Changing an antibody against a LIM domain protein

The antibody in this exercise covers a patch of loops and helical turns on a LIM zinc-binding domain-containing protein from Heteroderinae. The patch mixes nonpolar side chains, including leucine, methionine and proline, with acidic and other polar groups.

Target sequence: MSMNFGSGGTSPNAKCEICEAEVKPSEKLVVEKHTMHSKCFKCAFCDVKLSVGACAMEPYLLPRYGPLFFCTDHMLTPPAQKKEQIIKKGYKEKGKKRA

Starting antibody Fv, heavy and light variable domains: VH: EVQLLESGGGLVQPGGSLRLSCAASGFTLSSYRMAWVRQAPGKGLEWVSLLLRRLGLKYYADSVKGRFTISRDNSKNTLFLQMNRLRVEDTAVYFCVRLNSGGLNPLDLWGRGTLVTVSS VL: DIQMTQSPSTLSASVGDRVTMTCRASQTINNFLAWYQQKPGKAPKLLIYQASSLESGIPSRFSGSGSGTEFTLTISSLQPDDVATYYCQQSFQLLTFGLGTKVEIK

In silico complex, binder last:
């Protein structure tokens, strides 16, 4: 953590790379250099809560959907089928409204 | 005591079909992710098909997609691989394998393998 | 697709030698790497999981190290029983094996 925030001199709060909403310092989690809400750190396929070291980010999805993580079950899913599932769940491309 | 035993391999002509069986003993097959891995003569290892614990999640390597079907029969504690429209390049020893999610999905249990030969 | 590159393809050493072989991934796979030993005519056997964890029943002369994209398997003192082909396998995205390193005794 290299940034310090003080009253009246703070940088804008980060945005969650999963849901694109503002992340308050008390909600912040950084996983593999990606900032998110702690509540957003769940398997994009099945919504199970994740632990660092027992999940994997799908690089196929990163450019368009951001850093979506998958549990040890669903990290084994082929990338195209991961994409199908997240679209079914309502994930949108970065900068677009979720369905 | 914990083991996997494949059967159903043999000689088949191109375009033919074959069904491999894998009997599990010493553990409940439906509690684990299971896979088929093959090895062509003198070659390395290639994953072929994957079955997750929950029903309906089945995955295939591009080389076999649309031709092979993985399934299981829980009452017989047995995994299957239905192989249709076989090609010469499908010739291999086929291993039934178990994945261990607790270790980040290593293949912790292997059967002895069953040989499939596709030849005219 | 994540490609796994093993080197060397063949390694010859004397009994008692320290032997090291490498596995490289085409992208980061964190510690999602396993090593297998396969003797001719036999099924592969798991040696190492999570890059560095020794599987139960495997001799302590085997060790694994690395993370990210570069991994090594080391045999601290090569024994005749260690003549085999060794495969690495990633589980970060599906499953991919390296092409193997064949270990021989001089």
């Amino acid at each position: 953590m290299s940034m310090n925030f003080g009253s009246g001199g703070t940088s804008p709060n980060a945005k969650c790379e999963i849901c694109e909403a503002e992340v308050k310092p008390s909600e912040k989690l950084v996983v593999e250099k990606h900032t998110m809400h702690s509540k957003c750190f769940k398997c994009a396929f099945c919504d199970v809560k994740l632990s660092v070291g027992a999940c994997a980010m799908e690089p196929y999805l990163l450019p368009r959907y951001g850093p979506l993580f998958f549990c040890t079950d669903h990290m084994l899913t082929p990338p195209a089928q991961k994409k199908e599932q997240i679209i079914k769940k309502g994930y949108k491309e970065k900068g677009k409204k979720r369905a | 005591e914990v083991q996997l035993l494949e059967s159903g391999g043999g000689l088949v002509q191109p375009g033919g079909s074959l069904r491999l069986s894998c009997a599990a003993s010493g553990f409940t097959l439906s509690s684990y992710r299971m896979a088929w891995v093959r090895q062509a003569p003198g070659k390395g290892l290639e994953w072929v098909s994957l079955l997750l614990r929950r029903l309906g999640l089945k995955y295939y390597a591009d080389s076999v997609k649309g031709r092979f079907t993985i399934s299981r029969d829980n009452s017989k504690n047995t995994l299957f691989l239905q192989m249709n429209r076989l090609r010469v390049e499908d010739t291999a020893v086929y291993f039934c394998v178990r994945l261990n999610s607790g270790g980040l999905n290593p293949l912790d249990l292997w059967g002895r393998g069953t040989l499939v030969t596709v030849s005219s | 697709d994540i490609q796994m590159t093993q080197s060397p393809s063949t390694l010859s050493a004397s009994v008692g030698d320290r032997v090291t072989m490498t596995c490289r991934a085409s992208q980061t796979i964190n510690n999602f790497l396993a090593w297998y030993q396969q003797k001719p005519g036999k099924a592969p056997k798991l040696l190492i999981y999570q890059a560095s964890s020794l599987e139960s029943g495997i001799p302590s002369r085997f060790s694994g190290s690395g993370s990210g994209t570069e991994f090594t398997l080391t045999i601290s003192s090569l024994q005749p029983d260690d003549v085999a082909t060794y495969y690495c396998q990633q589980s970060f995205q599906l499953l991919t094996f390296g092409l193997g390193t064949k270990v021989e005794i001089k």

Residues are numbered sequentially along each chain shown, not by an antibody numbering scheme. All structures and binding effects here are computed, not measured. Each design makes a change to the running best, which at first is the starting antibody.

How does the heavy-chain L52D design stack up against the running best on predicted binding?

Result: Ahead of it. Heavy-chain Leu52, in CDR-H2, rests against target Leu76. Aspartate trades that contact for a hydrogen bond to target His74, although it sits near the like charge of target Asp73. Heavy-chain Arg33 and Ser101 gain hydrogen bonds to that same Asp73, while some contacts elsewhere disappear. The new polar bonds may outweigh the costs in this setting. L52D is carried forward.

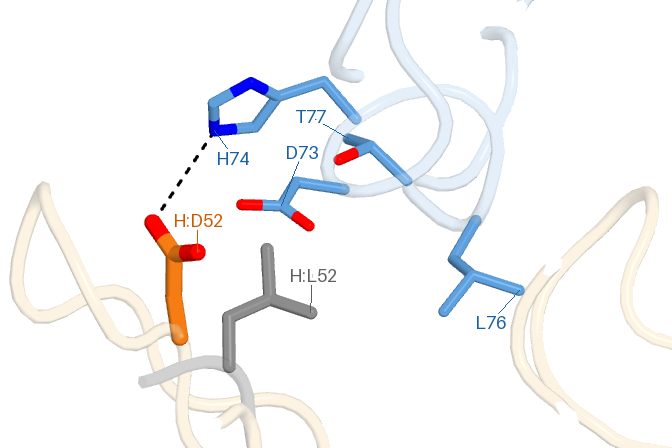
Heavy-chain L52D, with the old side chain gray, the new one orange, and target Asp73, His74, Leu76 and Thr77 blue. Only one of the repeated predictions is pictured each time, with dashes for its possible hydrogen bonds; the text follows the consensus of the predictions, so the two can differ.

Pick the word for the predicted binding of the heavy-chain N105E design: stronger or weaker?

Result: Much weaker. Heavy-chain Asn105, in CDR-H3, hydrogen-bonds to the backbone of target Thr72 and lies against both Thr72 and target Leu76. Glutamate finds no lasting contact. It is longer and, when charged, cannot donate a hydrogen bond, which probably makes it a poor substitute for the amide. Asn105 stays.

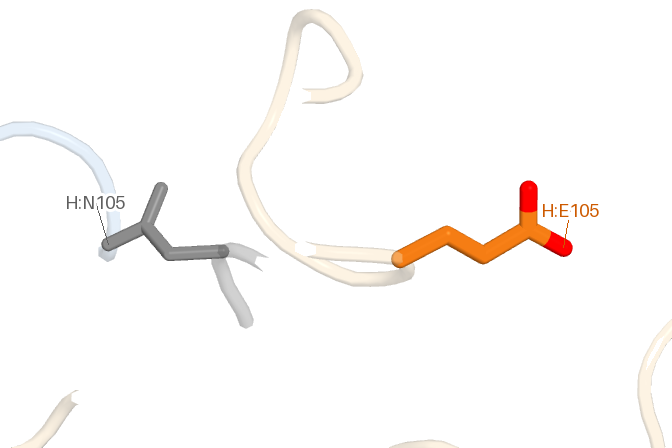
Heavy-chain N105E, with the old binder laid onto the new pose and no target residue near enough to draw.

If you try heavy-chain D52K, what do you expect the prediction for binding to be?

Result: A large decline. Heavy-chain Asp52 bonds to target His74, whereas the lysine design cannot be placed reliably on the target. A positive charge near target Asp73 looks attractive on paper. The long side chain may simply not fit, but there are no dependable contacts to confirm this. The change is dropped.

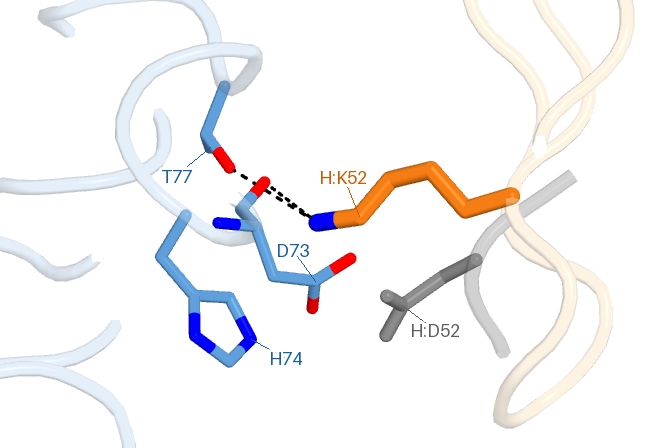
Heavy-chain D52K beside target Asp73, His74 and Thr77.

Is heavy-chain R33N predicted to hold the target more firmly than the running best does?

Result: Yes, more firmly. Heavy-chain Arg33, in CDR-H1, leans on target Asp73 and bonds to its backbone. Asparagine also hydrogen-bonds to Asp73; heavy-chain Arg53 now settles against that residue, while heavy-chain Ser101 loses its bond to it. A compact neutral amide may serve the aspartate while leaving more room for its neighbours. R33N joins L52D in the running best.

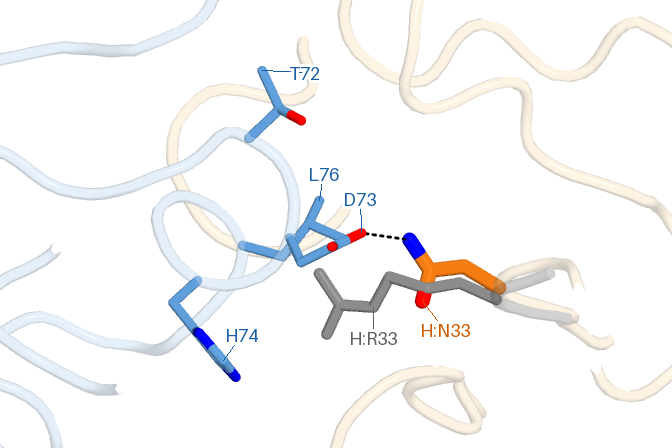
Heavy-chain R33N with target Thr72, Asp73, His74 and Leu76.

Where does heavy-chain N105D stand against the running best on computed binding?

Result: Far behind it. Heavy-chain Asn105 bonds to the backbone of target Thr72 and touches target Leu76, but aspartate yields no trustworthy arrangement of the complex. Since it is about the size of asparagine, length alone is unlikely to explain why both acids fare badly. The lost donor or the added negative charge is a likelier cause. Asn105 is kept.

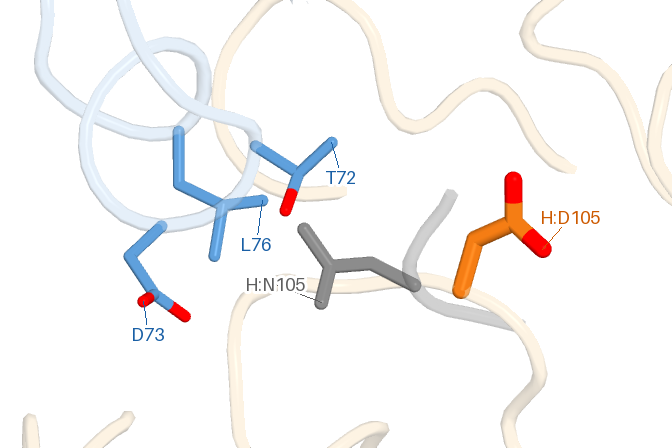
Heavy-chain N105D laid onto the earlier design's pose, with target Thr72, Asp73 and Leu76.

Stronger or weaker: which describes the modelled binding of light-chain F92I?

Result: Weaker. Light-chain Phe92, in CDR-L3, spreads its ring across target Ala56, Pro59 and Met75. Isoleucine reaches only Ala56, and light-chain Phe32 loses its own contact with that alanine. The branched side chain is still nonpolar but seems too small to span this surface. Phe92 remains.

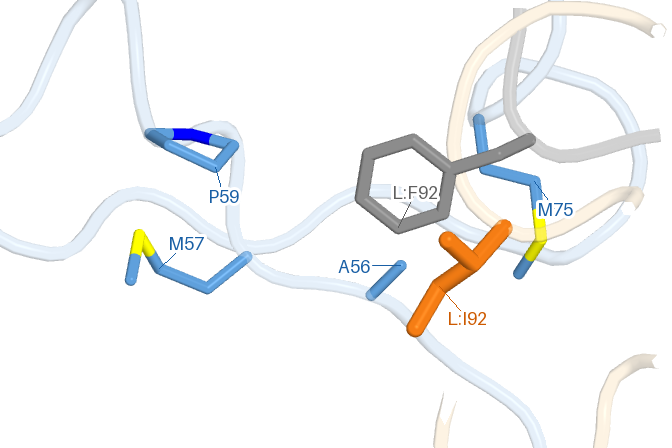
Light-chain F92I facing target Ala56, Met57, Pro59 and Met75.

What computed outcome for binding do you anticipate from heavy-chain D52Y?

Result: A steep decline. Tyrosine removes the negative charge that heavy-chain Asp52 holds near target Asp73, yet no convincing bound structure emerges. Together with the lysine design, this suggests that the position has little room for long or bulky side chains. The running best is unchanged.

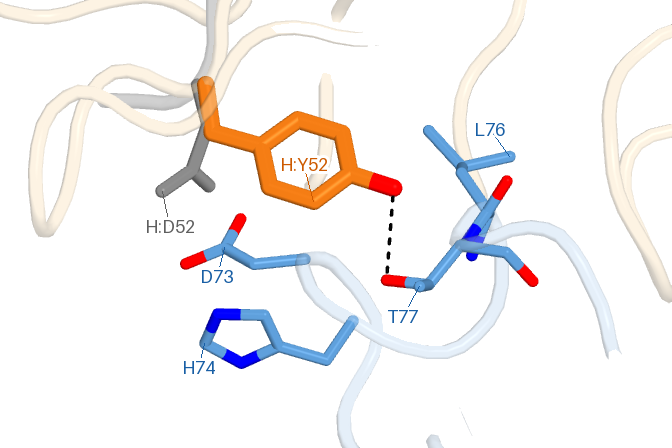
Heavy-chain D52Y near target Asp73, His74, Leu76 and Thr77.

Does light-chain Q93F leave the target more firmly bound in the prediction?

Result: Yes, more firmly. Light-chain Gln93, in CDR-L3, touches target Pro79. Phenylalanine covers target Pro78 as well, and contacts elsewhere stay the same. Aromatic faces sit well against proline rings, so the wider nonpolar contact plausibly explains the gain. Q93F is carried forward alongside heavy-chain R33N/L52D.

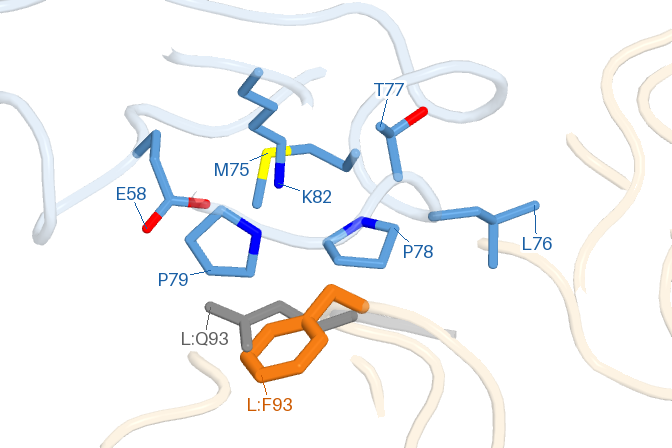
Light-chain Q93F with nearby target residues including Glu58, Leu76, Pro78 and Pro79.

How does light-chain F92K compare with the running best on predicted binding?

Result: Far behind it. Lysine keeps the contact that light-chain Phe92 makes with target Ala56 but gives up target Pro59 and Met75. Next door, light-chain Phe93 leaves target Pro78 and Pro79 for Pro59. A flexible, charged side chain appears to suit this nonpolar patch poorly, and new contacts elsewhere do not compensate. The change is set aside.

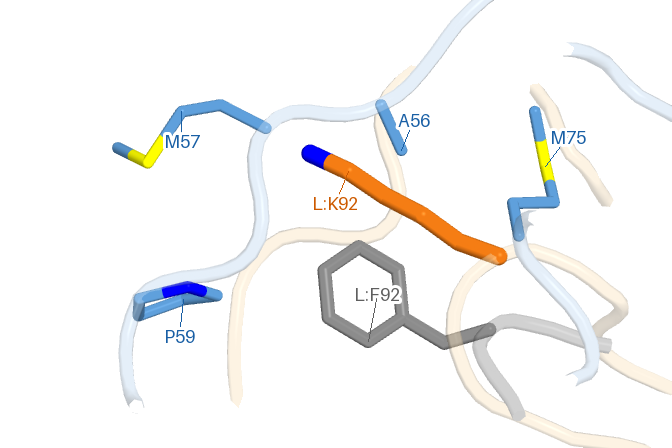
Light-chain F92K beside target Ala56, Met57, Pro59 and Met75.

Choose a word for the computed binding of light-chain F92L: stronger or weaker?

Result: Much weaker. Where light-chain Phe92 covers target Ala56, Pro59 and Met75, leucine only grazes target Ala56, Met75 and Leu76. Light-chain Phe93 again loses target Pro78 and Pro79. Being nonpolar seems insufficient here, and the broad, flat ring may also help position its neighbour. Phe92 stays.

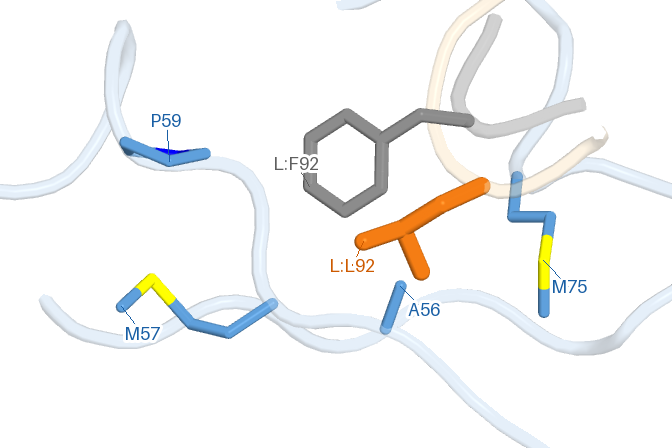
Light-chain F92L with target Ala56, Met57, Pro59 and Met75.

If you put heavy-chain L50F into the antibody, what happens to predicted binding?

Result: A large decline. Heavy-chain Leu50, in CDR-H2, nestles against target Leu76. With phenylalanine, the antibody's placement becomes uncertain. The larger, stiffer ring may crowd a spot that leucine already fills, though no reliable contacts show this. Leu50 is retained.

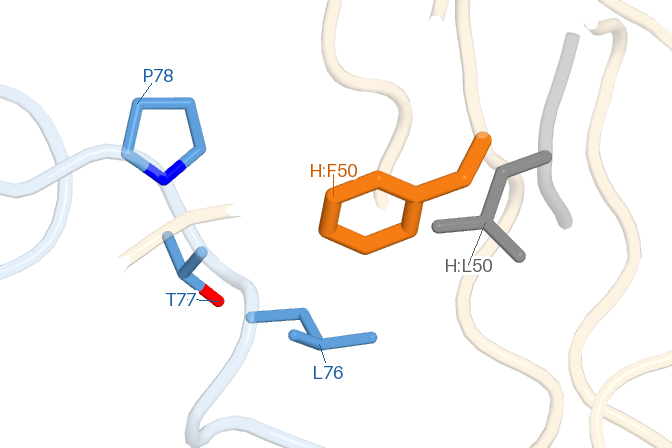
Heavy-chain L50F near target Leu76, Thr77 and Pro78.

Is the target expected to be held more firmly with light-chain L94A?

Result: No, far less firmly. Light-chain Leu94, in CDR-L3, lies against target Pro78, and its backbone hydrogen-bonds to the backbone of target Leu76. Alanine merely brushes target Met75 and Leu76, and light-chain Phe93 also loses Pro78. Alanine has the same backbone groups, so the leucine side chain probably helps hold them in bonding position. Leu94 stays.

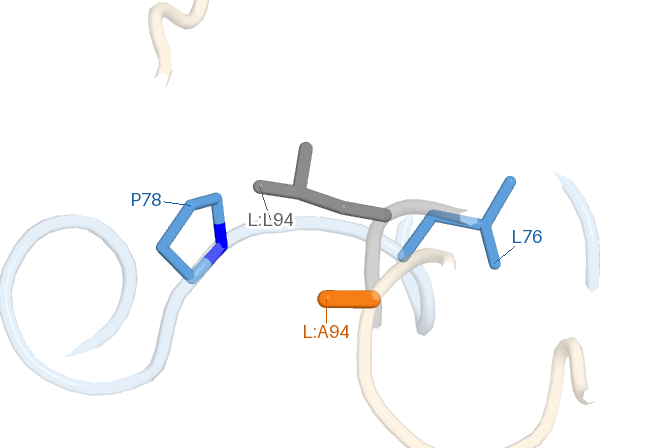
Light-chain L94A beside target Leu76 and Pro78.

How does heavy-chain D52L stack up against the running best on modelled binding?

Result: Ahead of it. Restoring the starting leucine gives up the bond to target His74 and recovers the nonpolar contact with target Leu76. Heavy-chain Arg54 and Ser101 lose contacts with target Asp73 and Thr72, respectively.

This reverses the earlier preference, but the antibody now carries heavy-chain Asn33 and light-chain Phe93. Perhaps aspartate helps only while heavy-chain Arg33 is there to offset its charge; the contacts do not settle the matter. D52L is carried forward.

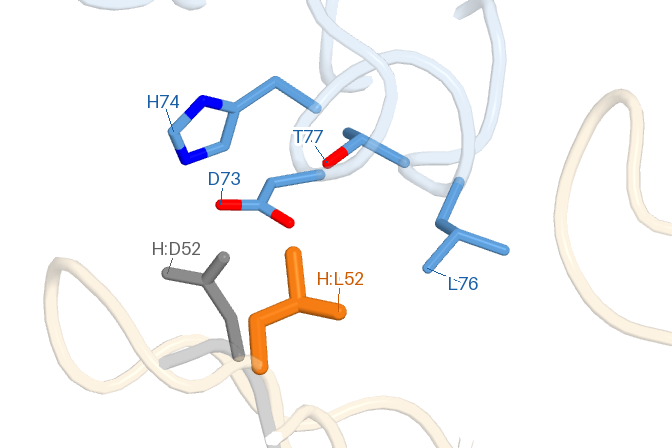
Heavy-chain D52L with target Asp73, His74, Leu76 and Thr77.

Is predicted binding stronger or weaker with heavy-chain N33D?

Result: Much weaker. Heavy-chain Asn33 hydrogen-bonds to target Asp73, whereas aspartate only skims target Thr72. Heavy-chain Leu99 also parts from target Leu76, and light-chain Phe92 from target Met75. The likely cause is that a donor facing an acid has become a repelling charge. Asn33 is kept.

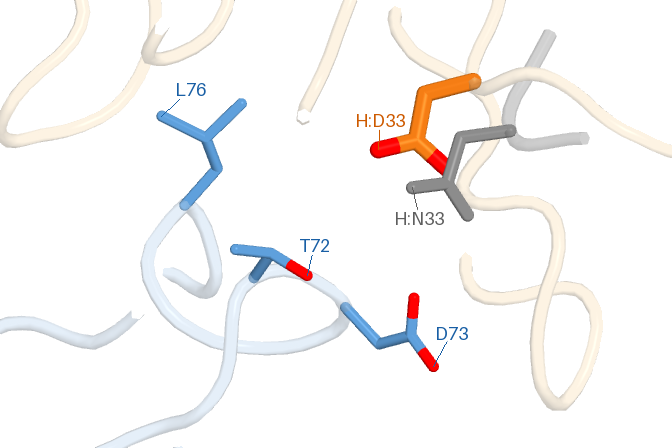
Heavy-chain N33D near target Thr72, Asp73 and Leu76.

What effect on computed binding do you anticipate from heavy-chain S101H?

Result: Essentially no change. Heavy-chain Ser101, in CDR-H3, hydrogen-bonds to target Asp73, while histidine bonds through its backbone to target Thr72. One polar contact seems to stand in for the other. The running best keeps serine.

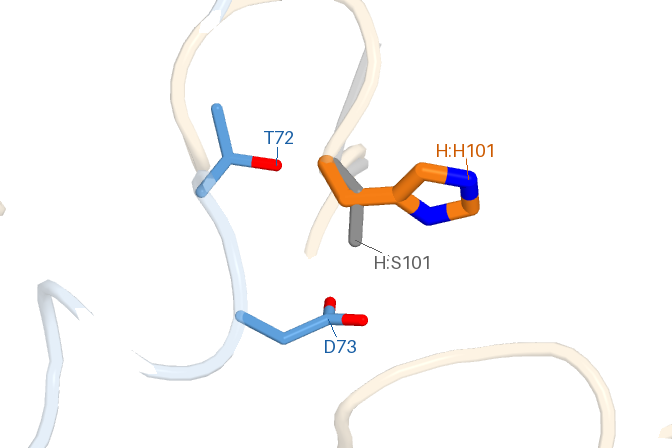
Heavy-chain S101H beside target Thr72 and Asp73.

The best design overall combines heavy-chain R33N with light-chain Q93F, with heavy-chain position 52 back at leucine. It is predicted to bind far better than the starting antibody, and its interface is modelled with confidence.

Final sequence: VH: EVQLLESGGGLVQPGGSLRLSCAASGFTLSSYNMAWVRQAPGKGLEWVSLLLRRLGLKYYADSVKGRFTISRDNSKNTLFLQMNRLRVEDTAVYFCVRLNSGGLNPLDLWGRGTLVTVSS VL: DIQMTQSPSTLSASVGDRVTMTCRASQTINNFLAWYQQKPGKAPKLLIYQASSLESGIPSRFSGSGSGTEFTLTISSLQPDDVATYYCQQSFFLLTFGLGTKVEIK

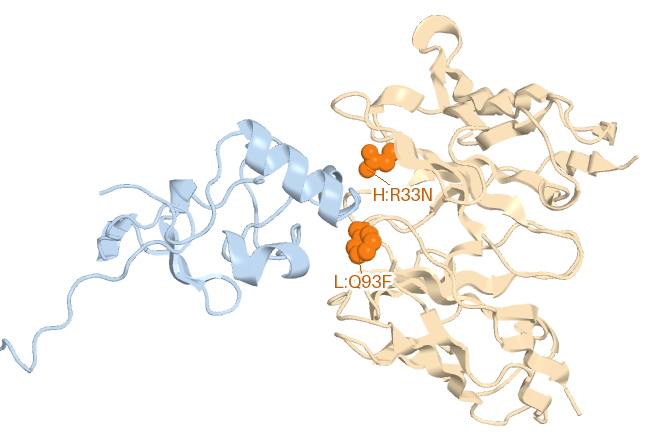
The whole final complex, with the target pale blue, the binder pale orange and side chains that differ from the start as orange spheres.

Around target Thr72 and Asp73, the predictions favor compact, neutral hydrogen-bond donors: asparagine at heavy-chain positions 33 and 105. Heavy-chain Arg53 and Arg54 add salt bridges to Asp73, though no design tests them, and heavy-chain position 101 accepts serine or histidine.

On the nonpolar surface, they favor leucines at heavy-chain positions 50 and 52 against target Leu76. They also favor light-chain Phe92 across target Ala56, Pro59 and Met75, light-chain Phe93 over target Pro78 and Pro79, and light-chain Leu94 beside Pro78 with its backbone bond intact.

The predictions argue against acids at heavy-chain positions 33 and 105, long or bulky side chains at heavy-chain positions 50 and 52, removing the ring of light-chain Phe92, and trimming light-chain Leu94. The preference between aspartate and leucine at heavy-chain position 52 depends on the rest of the antibody, so an early gain is worth retesting once other residues change.